# A minibinder against bacterial holo-[acyl-carrier-protein] synthase

The binder covers a mostly helical face of bacterial holo-[acyl-carrier-protein] synthase, where aromatic and aliphatic side chains lie among charged residues and beside a loop. All structures and binding effects here are computed rather than measured, so they may be mistaken.

Target sequence: MIIGIGTDIVEIERIREMIARHGDHFLNRCFTPNEIEYAQRHRDSAVRFSGRWAAKEAVVKVLGTGFVQGITFHDIEVISLHTGQPTVQLSGEALQISQQLKIAEIKLTISHAREYATATAIGVSA

Starting binder, 63 residues: SRKRRARAAVRRYLIETEGWSDSQVNRLFLIFGDVDVPDDNAGGLVAHLLAAARYAKRLFSDQ

In silico complex, binder last:
Amino acid sequence: MIIGIGTDIVEIERIREMIARHGDHFLNRCFTPNEIEYAQRHRDSAVRFSGRWAAKEAVVKVLGTGFVQGITFHDIEVISLHTGQPTVQLSGEALQISQQLKIAEIKLTISHAREYATATAIGVSA
Amino acid sequence: SRKRRARAAVRRYLIETEGWSDSQVNRLFLIFGDVDVPDDNAGGLVAHLLAAARYAKRLFSDQ
């Protein structure tokens, strides 16, 4: 059963500007070490960071809370399988909220074009 | 504390004067609000947050 759906779209240039202006401070607050390592293996890392950003926003919409006290960007980790397929791992307050909502899994897809990255997340019950 | 009051004032200003949503302010504080600044430099925290806010709004969803 679908418990919740979330989507987000982000302009890649906005992410590129934040990285240029704030550097590692922005990256470390918004992405996990694994996410940073993944994105930086690619020539245009801003595209990959944008996808991860959109994914975290989409997941928060599935939870229905926004980034309220307790939930951080690190609570939502995007992990790529060897096939390239993205998955979501929750921790902290985000995990607890997902359990209260009876979400067993969050399905995720990420796409990008020249200017935009988008993500769609679906919270699914057992 | 002086820092907690500073953040509340920044939130009020951005919402009432600059048209931010609470959701956008929450994102600003998550990224830029947890700096190691002494409590007696709350003005420095205000300046830091307002400088970051000037260019960050376009990234933040208001949903």

Each mutant is built on, and compared with, the template: the best design up to that point.

## The third helix and the tail

What happens when binder Tyr55, in the third helix, changes to Glu? The calculation favors this mutant. Tyr only packs against target Arg21. Glu keeps that packing, adds a salt bridge, and hydrogen-bonds to target His22 and the Arg14 backbone, so an acid seems to suit this basic patch. Binder Ser23 also engages target Gly66 and Phe67. Glu55 joins the template.

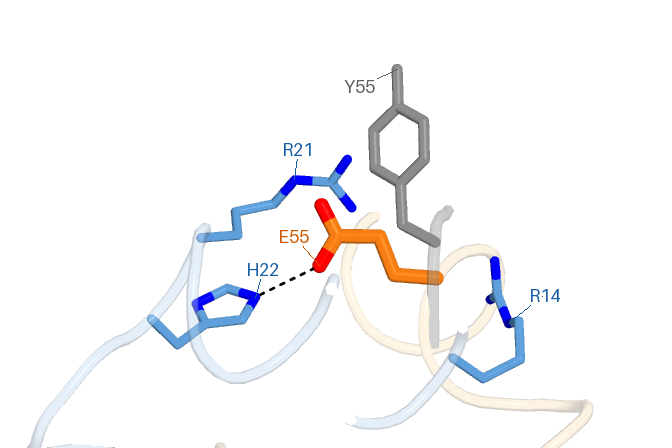
Tyr55 to Glu near target Arg14, Arg21 and His22, with the old side chain gray, the new one orange and target residues blue. Only one of the repeated predictions is pictured each time, with dashes for its possible hydrogen bonds; the text follows the consensus of the predictions, so the two can differ.

How does binder Leu59 to Trp, one turn along, fare? It underperforms badly in silico. Leu packs against target Ile15, Met18, Phe26 and Trp53 and makes a backbone hydrogen bond with Trp53. Trp touches Arg14 but loses Ile15, Phe26 and that bond, suggesting that it is too bulky to sit as deeply.

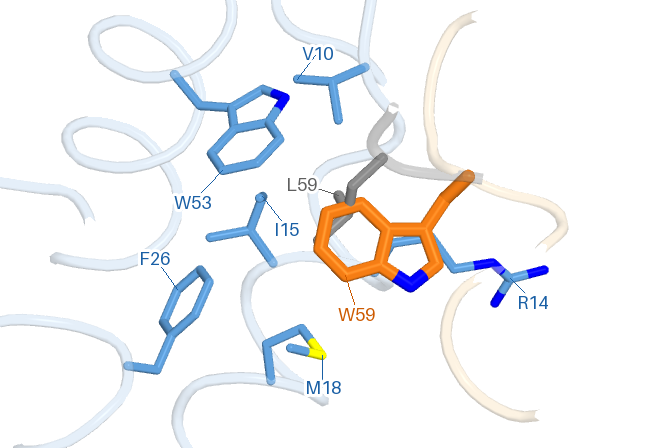
Leu59 to Trp among target Val10, Arg14, Ile15, Met18, Phe26 and Trp53.

What about binder Gln63 to Asn, at the tip of the tail? The calculation sees little difference. Both amides make a backbone hydrogen bond with target Lys61, so the shorter reach apparently suffices. The template keeps Gln.

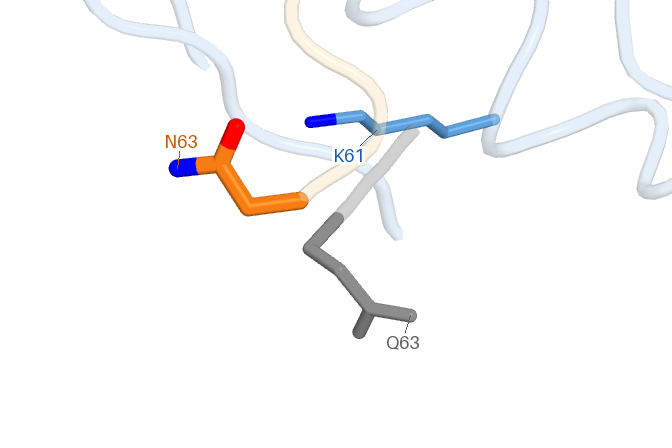
Gln63 to Asn beside target Lys61.

And binder Phe60 to His, where the tail begins? This substitution is strongly disfavored by the calculation. Phe packs against target Trp53, whereas His holds no lasting contact. The smaller, more polar ring is probably a poor partner for that indole.

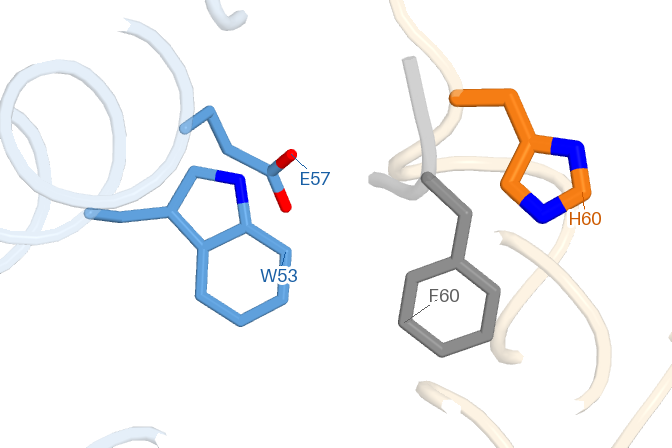
Phe60 to His near target Trp53 and Glu57.

## The second and third helices

What follows from changing binder Leu30 to Val, in the second helix, together with Leu59 to Asn? The mutant underperforms in silico. Val keeps target Thr72, Phe73 and a backbone hydrogen bond with Arg29, but no longer reaches Phe67. Asn retains its packing and backbone bond with target Trp53 while losing Ile15, Met18 and Phe26. Either loss of nonpolar contact could be responsible.

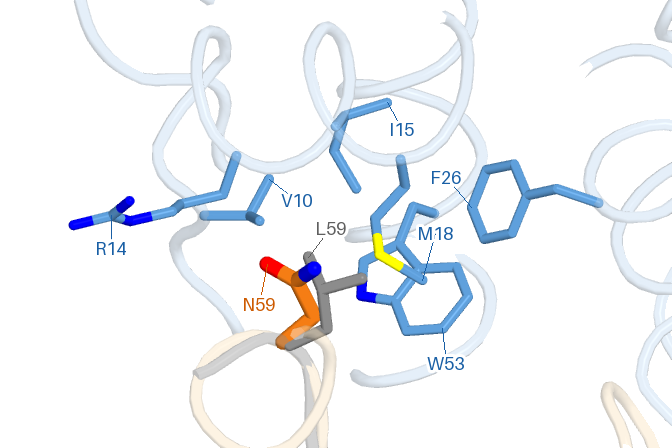
Leu59 to Asn among target Val10, Arg14, Ile15, Met18, Phe26 and Trp53.

How does the second helix respond to binder Asn26 to Gln plus Phe32 to Leu? The calculation heavily disfavors the pair and cannot place the binder reliably. In the template, Asn26 packs on target Phe67 and hydrogen-bonds to its backbone, while Phe32 lies against target Met18 and His22. The longer amide or the missing ring might disturb the fit, but their effects cannot be separated.

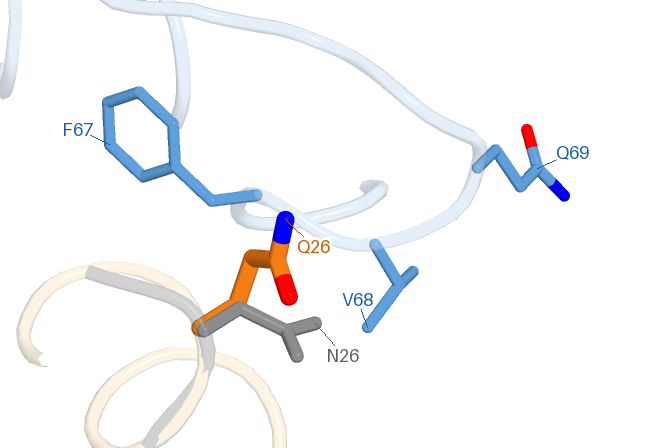
Asn26 to Gln near target Phe67, Val68 and Gln69.

What does binder Ile31 to Ser do in the same helix? It underperforms severely, and its computed binding position is uncertain. Ile packs against target Phe26, Cys30, Trp53 and Phe73, with a backbone hydrogen bond to His25. A small polar side chain would presumably leave this hydrophobic pocket unfilled.

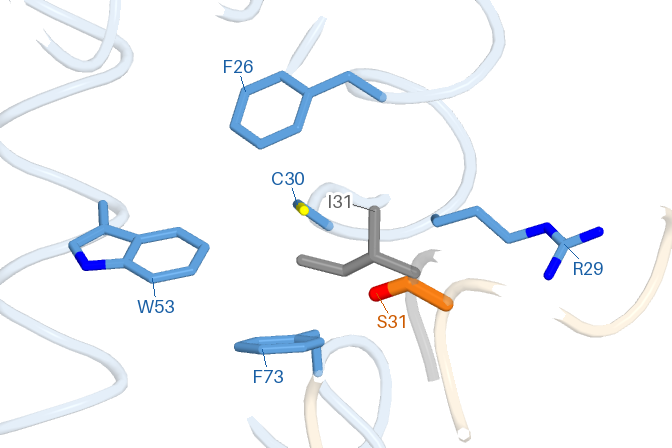
Ile31 to Ser, laid onto the template's pose, with target Phe26, Arg29, Cys30, Trp53 and Phe73.

Back in the third helix, what of binder Arg54 to Leu with Ala56 to Val? The calculation disfavors the combination. Arg only grazes target Arg14, and Leu finds no stable partner. Val packs against target Met18, which Ala merely brushes. These contacts do not explain the decline, though valine's low helix propensity might contribute.

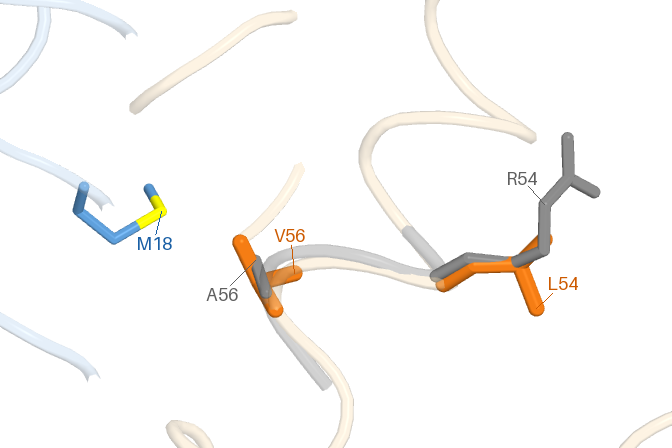
Ala56 to Val and Arg54 to Leu, shown with target Met18.

Where does binder Leu59 to Phe stand? It falls far below the template in silico. Phe keeps all of leucine's packing partners and adds target Arg14, but the backbone hydrogen bond with target Trp53 disappears. Binder Ser23 also stops packing on target Gly66 and Phe67. As with Trp, a rigid ring may shift the binder.

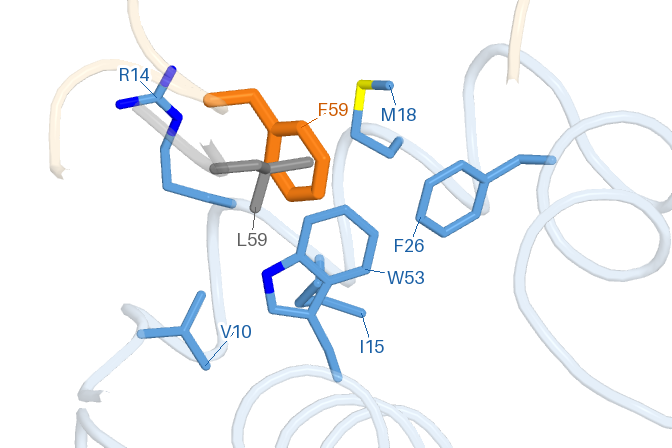
Leu59 to Phe among target Val10, Arg14, Ile15, Met18, Phe26 and Trp53.

## The binder's C-terminal end

What changes with binder Gln63 to Tyr? The calculation has no real preference. Packing against target Lys61 replaces the backbone hydrogen bond with it. Since Asn is also neutral, this terminal position seems tolerant, and Gln stays.

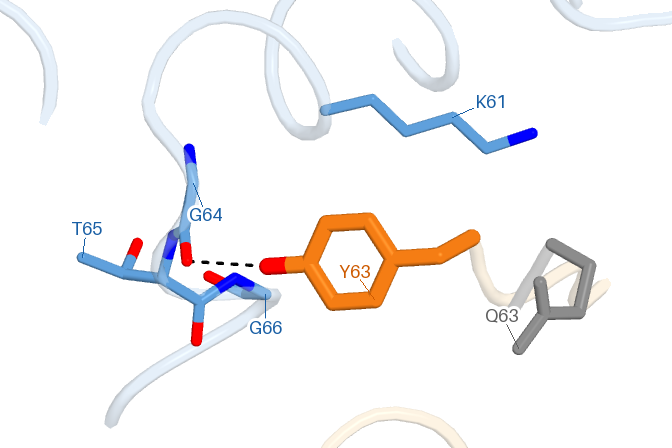
Gln63 to Tyr near target Lys61, Gly64, Thr65 and Gly66.

What if binder Leu59 changes to Arg and Phe60 to Glu? The mutant is strongly disfavored, with no dependable model of the complex. Both original residues pack on target Trp53, and Leu also meets Ile15, Met18 and Phe26. Burying charges there is probably costly, although the blame cannot be divided.

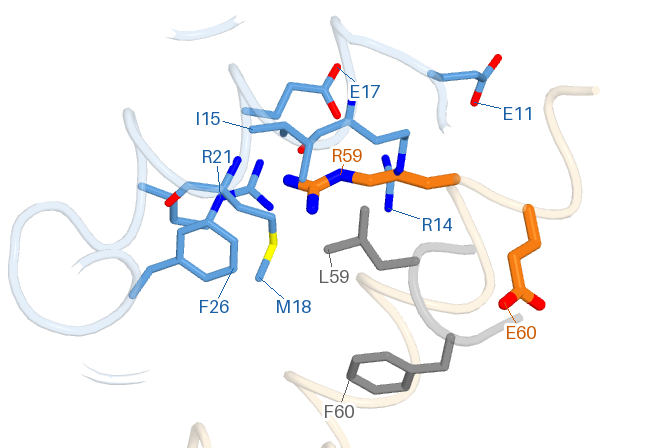
Leu59 to Arg and Phe60 to Glu, laid onto the template's pose, with target Glu11, Arg14, Ile15, Glu17, Met18, Arg21 and Phe26.

How does binder Leu59 to Ser compare? It underperforms by a wide margin in silico. Ser only skims target Arg14 and Met18, losing both leucine's packing and its backbone bond with target Trp53. The Asn59 mutant keeps that bond and suffers less, which hints that the bond matters alongside the packing.

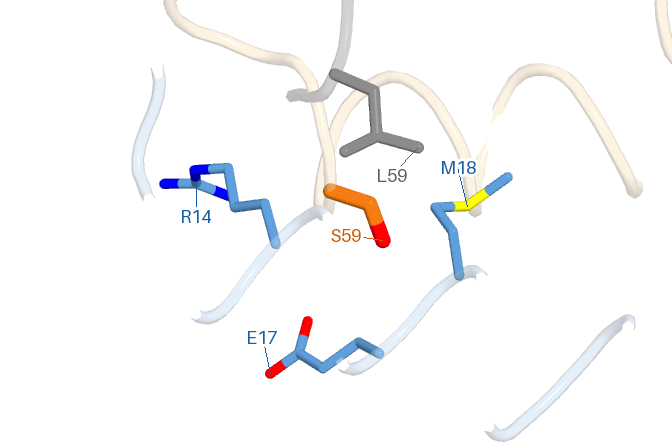
Leu59 to Ser, with the old binder laid onto the new pose, near target Arg14, Glu17 and Met18.

And next door, binder Arg58 to His? The two perform about equally in silico. Arg forms a salt bridge with target Glu11, while His makes only glancing contact with target Arg14. The bridge may be worth little so near that positive charge. The template retains Arg.

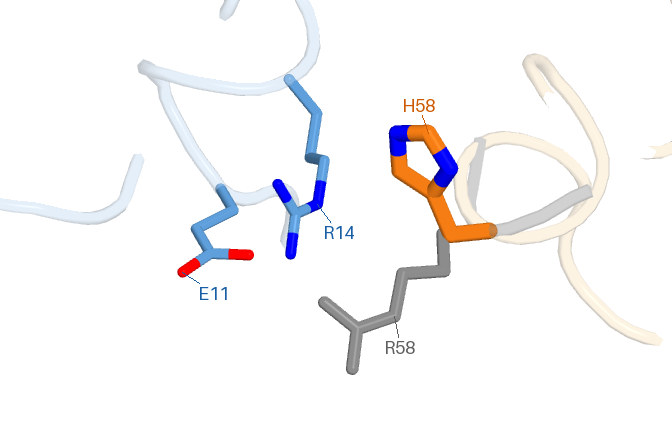
Arg58 to His near target Glu11 and Arg14.

## Helices and adjoining loops

What comes of binder Trp20 to Phe, in a loop, combined with Glu55 to Tyr? The calculation disfavors this mutant sharply. Neither ring at position 20 keeps contact with the target. Tyr55 still packs on target Arg21 but gives up the salt bridge and the bonds to His22 and Arg14. This agrees with the earlier preference for Glu, though Phe20 could also unsettle the binder's fold.

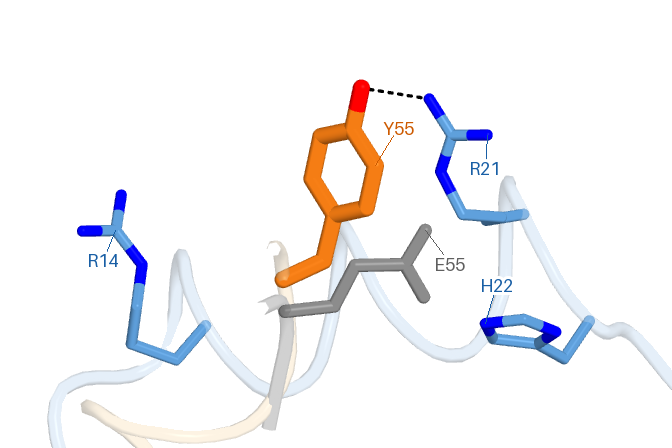
Glu55 to Tyr near target Arg14, Arg21 and His22.

How do binder Leu30 to Ala and Asp34 to Asn, just past the second helix, fare together? They underperform greatly in silico. Ala loses target Phe67, Thr72, Phe73 and the backbone bond with Arg29. Asp and Asn both just brush target Arg29. The lost packing is the likelier cause, but removing a negative charge may also count.

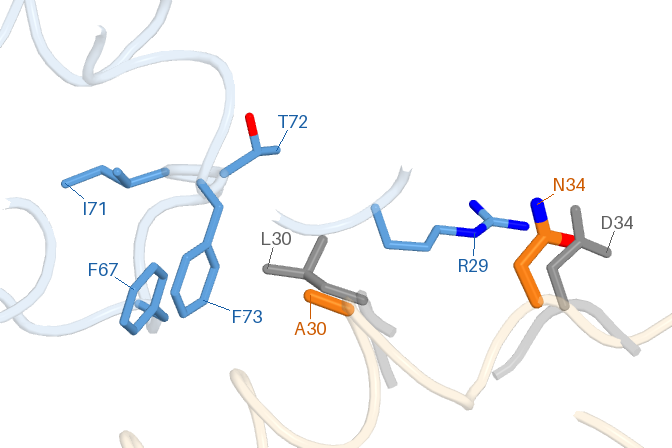
Leu30 to Ala and Asp34 to Asn with target Arg29, Phe67, Ile71, Thr72 and Phe73.

What is the effect of binder Phe60 to Tyr? It is heavily disfavored by the calculation. Tyr still packs on target Trp53, so the contacts offer no clear explanation. Taken with His, the result suggests that polar groups on this ring fit poorly.

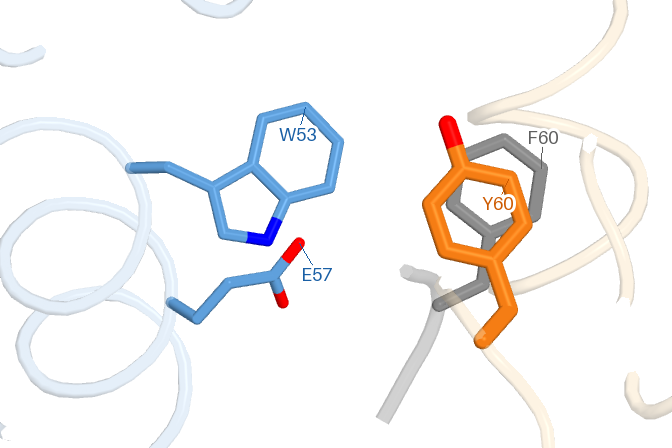
Phe60 to Tyr near target Trp53 and Glu57.

What about binder Phe29 to Glu, in the second helix, with Ala52 to Asn, in the third? This mutant outperforms the template in silico. Position 29 has no persistent target contact either way, while Asn gains a hydrogen bond to target His22 that Ala cannot make. Binder Asp34 now packs on target Arg29 and binder Ser61 makes a backbone bond with target Glu57, although binder Arg58 loses its bridge to target Glu11. The His22 bond plausibly helps, but neither substitution is tested alone. Both are kept.

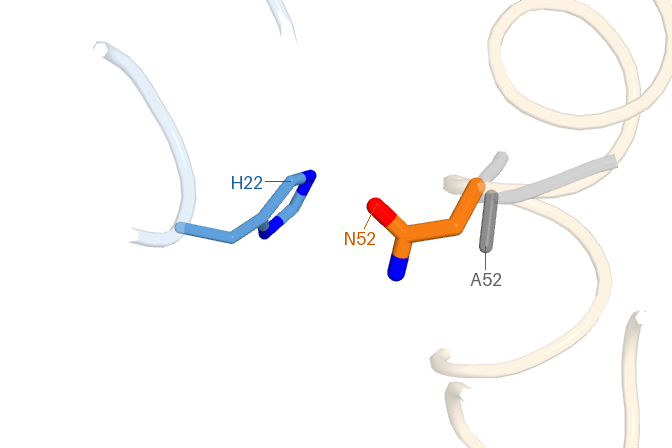
Ala52 to Asn beside target His22.

## The whole interface

The best design carries Phe29 to Glu, Ala52 to Asn and Tyr55 to Glu. It far outperforms the starting binder in silico, and its interface is predicted with confidence.

Final binder: SRKRRARAAVRRYLIETEGWSDSQVNRLELIFGDVDVPDDNAGGLVAHLLANAREAKRLFSDQ

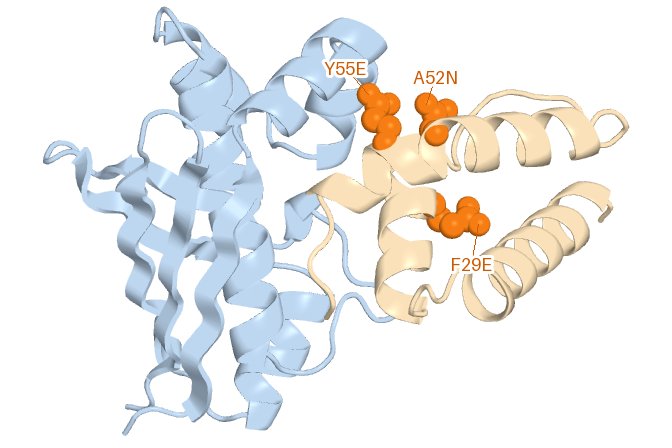
The final complex, with the target pale blue, the binder pale orange and side chains that differ from the start as orange spheres.

## What this surface wants

The predictions favor closely fitted nonpolar side chains at the center. Binder Ile31 fills the pocket of target Phe26, Cys30, Trp53 and Phe73, while binder Leu59 spans target Ile15, Met18, Phe26 and Trp53. Binder Phe60 supplies a plain aromatic ring against target Trp53. Binder Leu30, Asn26 and Phe32 also look worth keeping, though they are changed only in pairs.

At the rim, the calculation favors an acid at binder position 55, facing target Arg21 and His22, and possibly a hydrogen-bonding side chain at 52. Binder positions 58 and 63 tolerate the alternatives tried. The changes to avoid, by these predictions, are small or polar residues at binder positions 31 and 59, aromatic rings at 59, and polar groups at 60.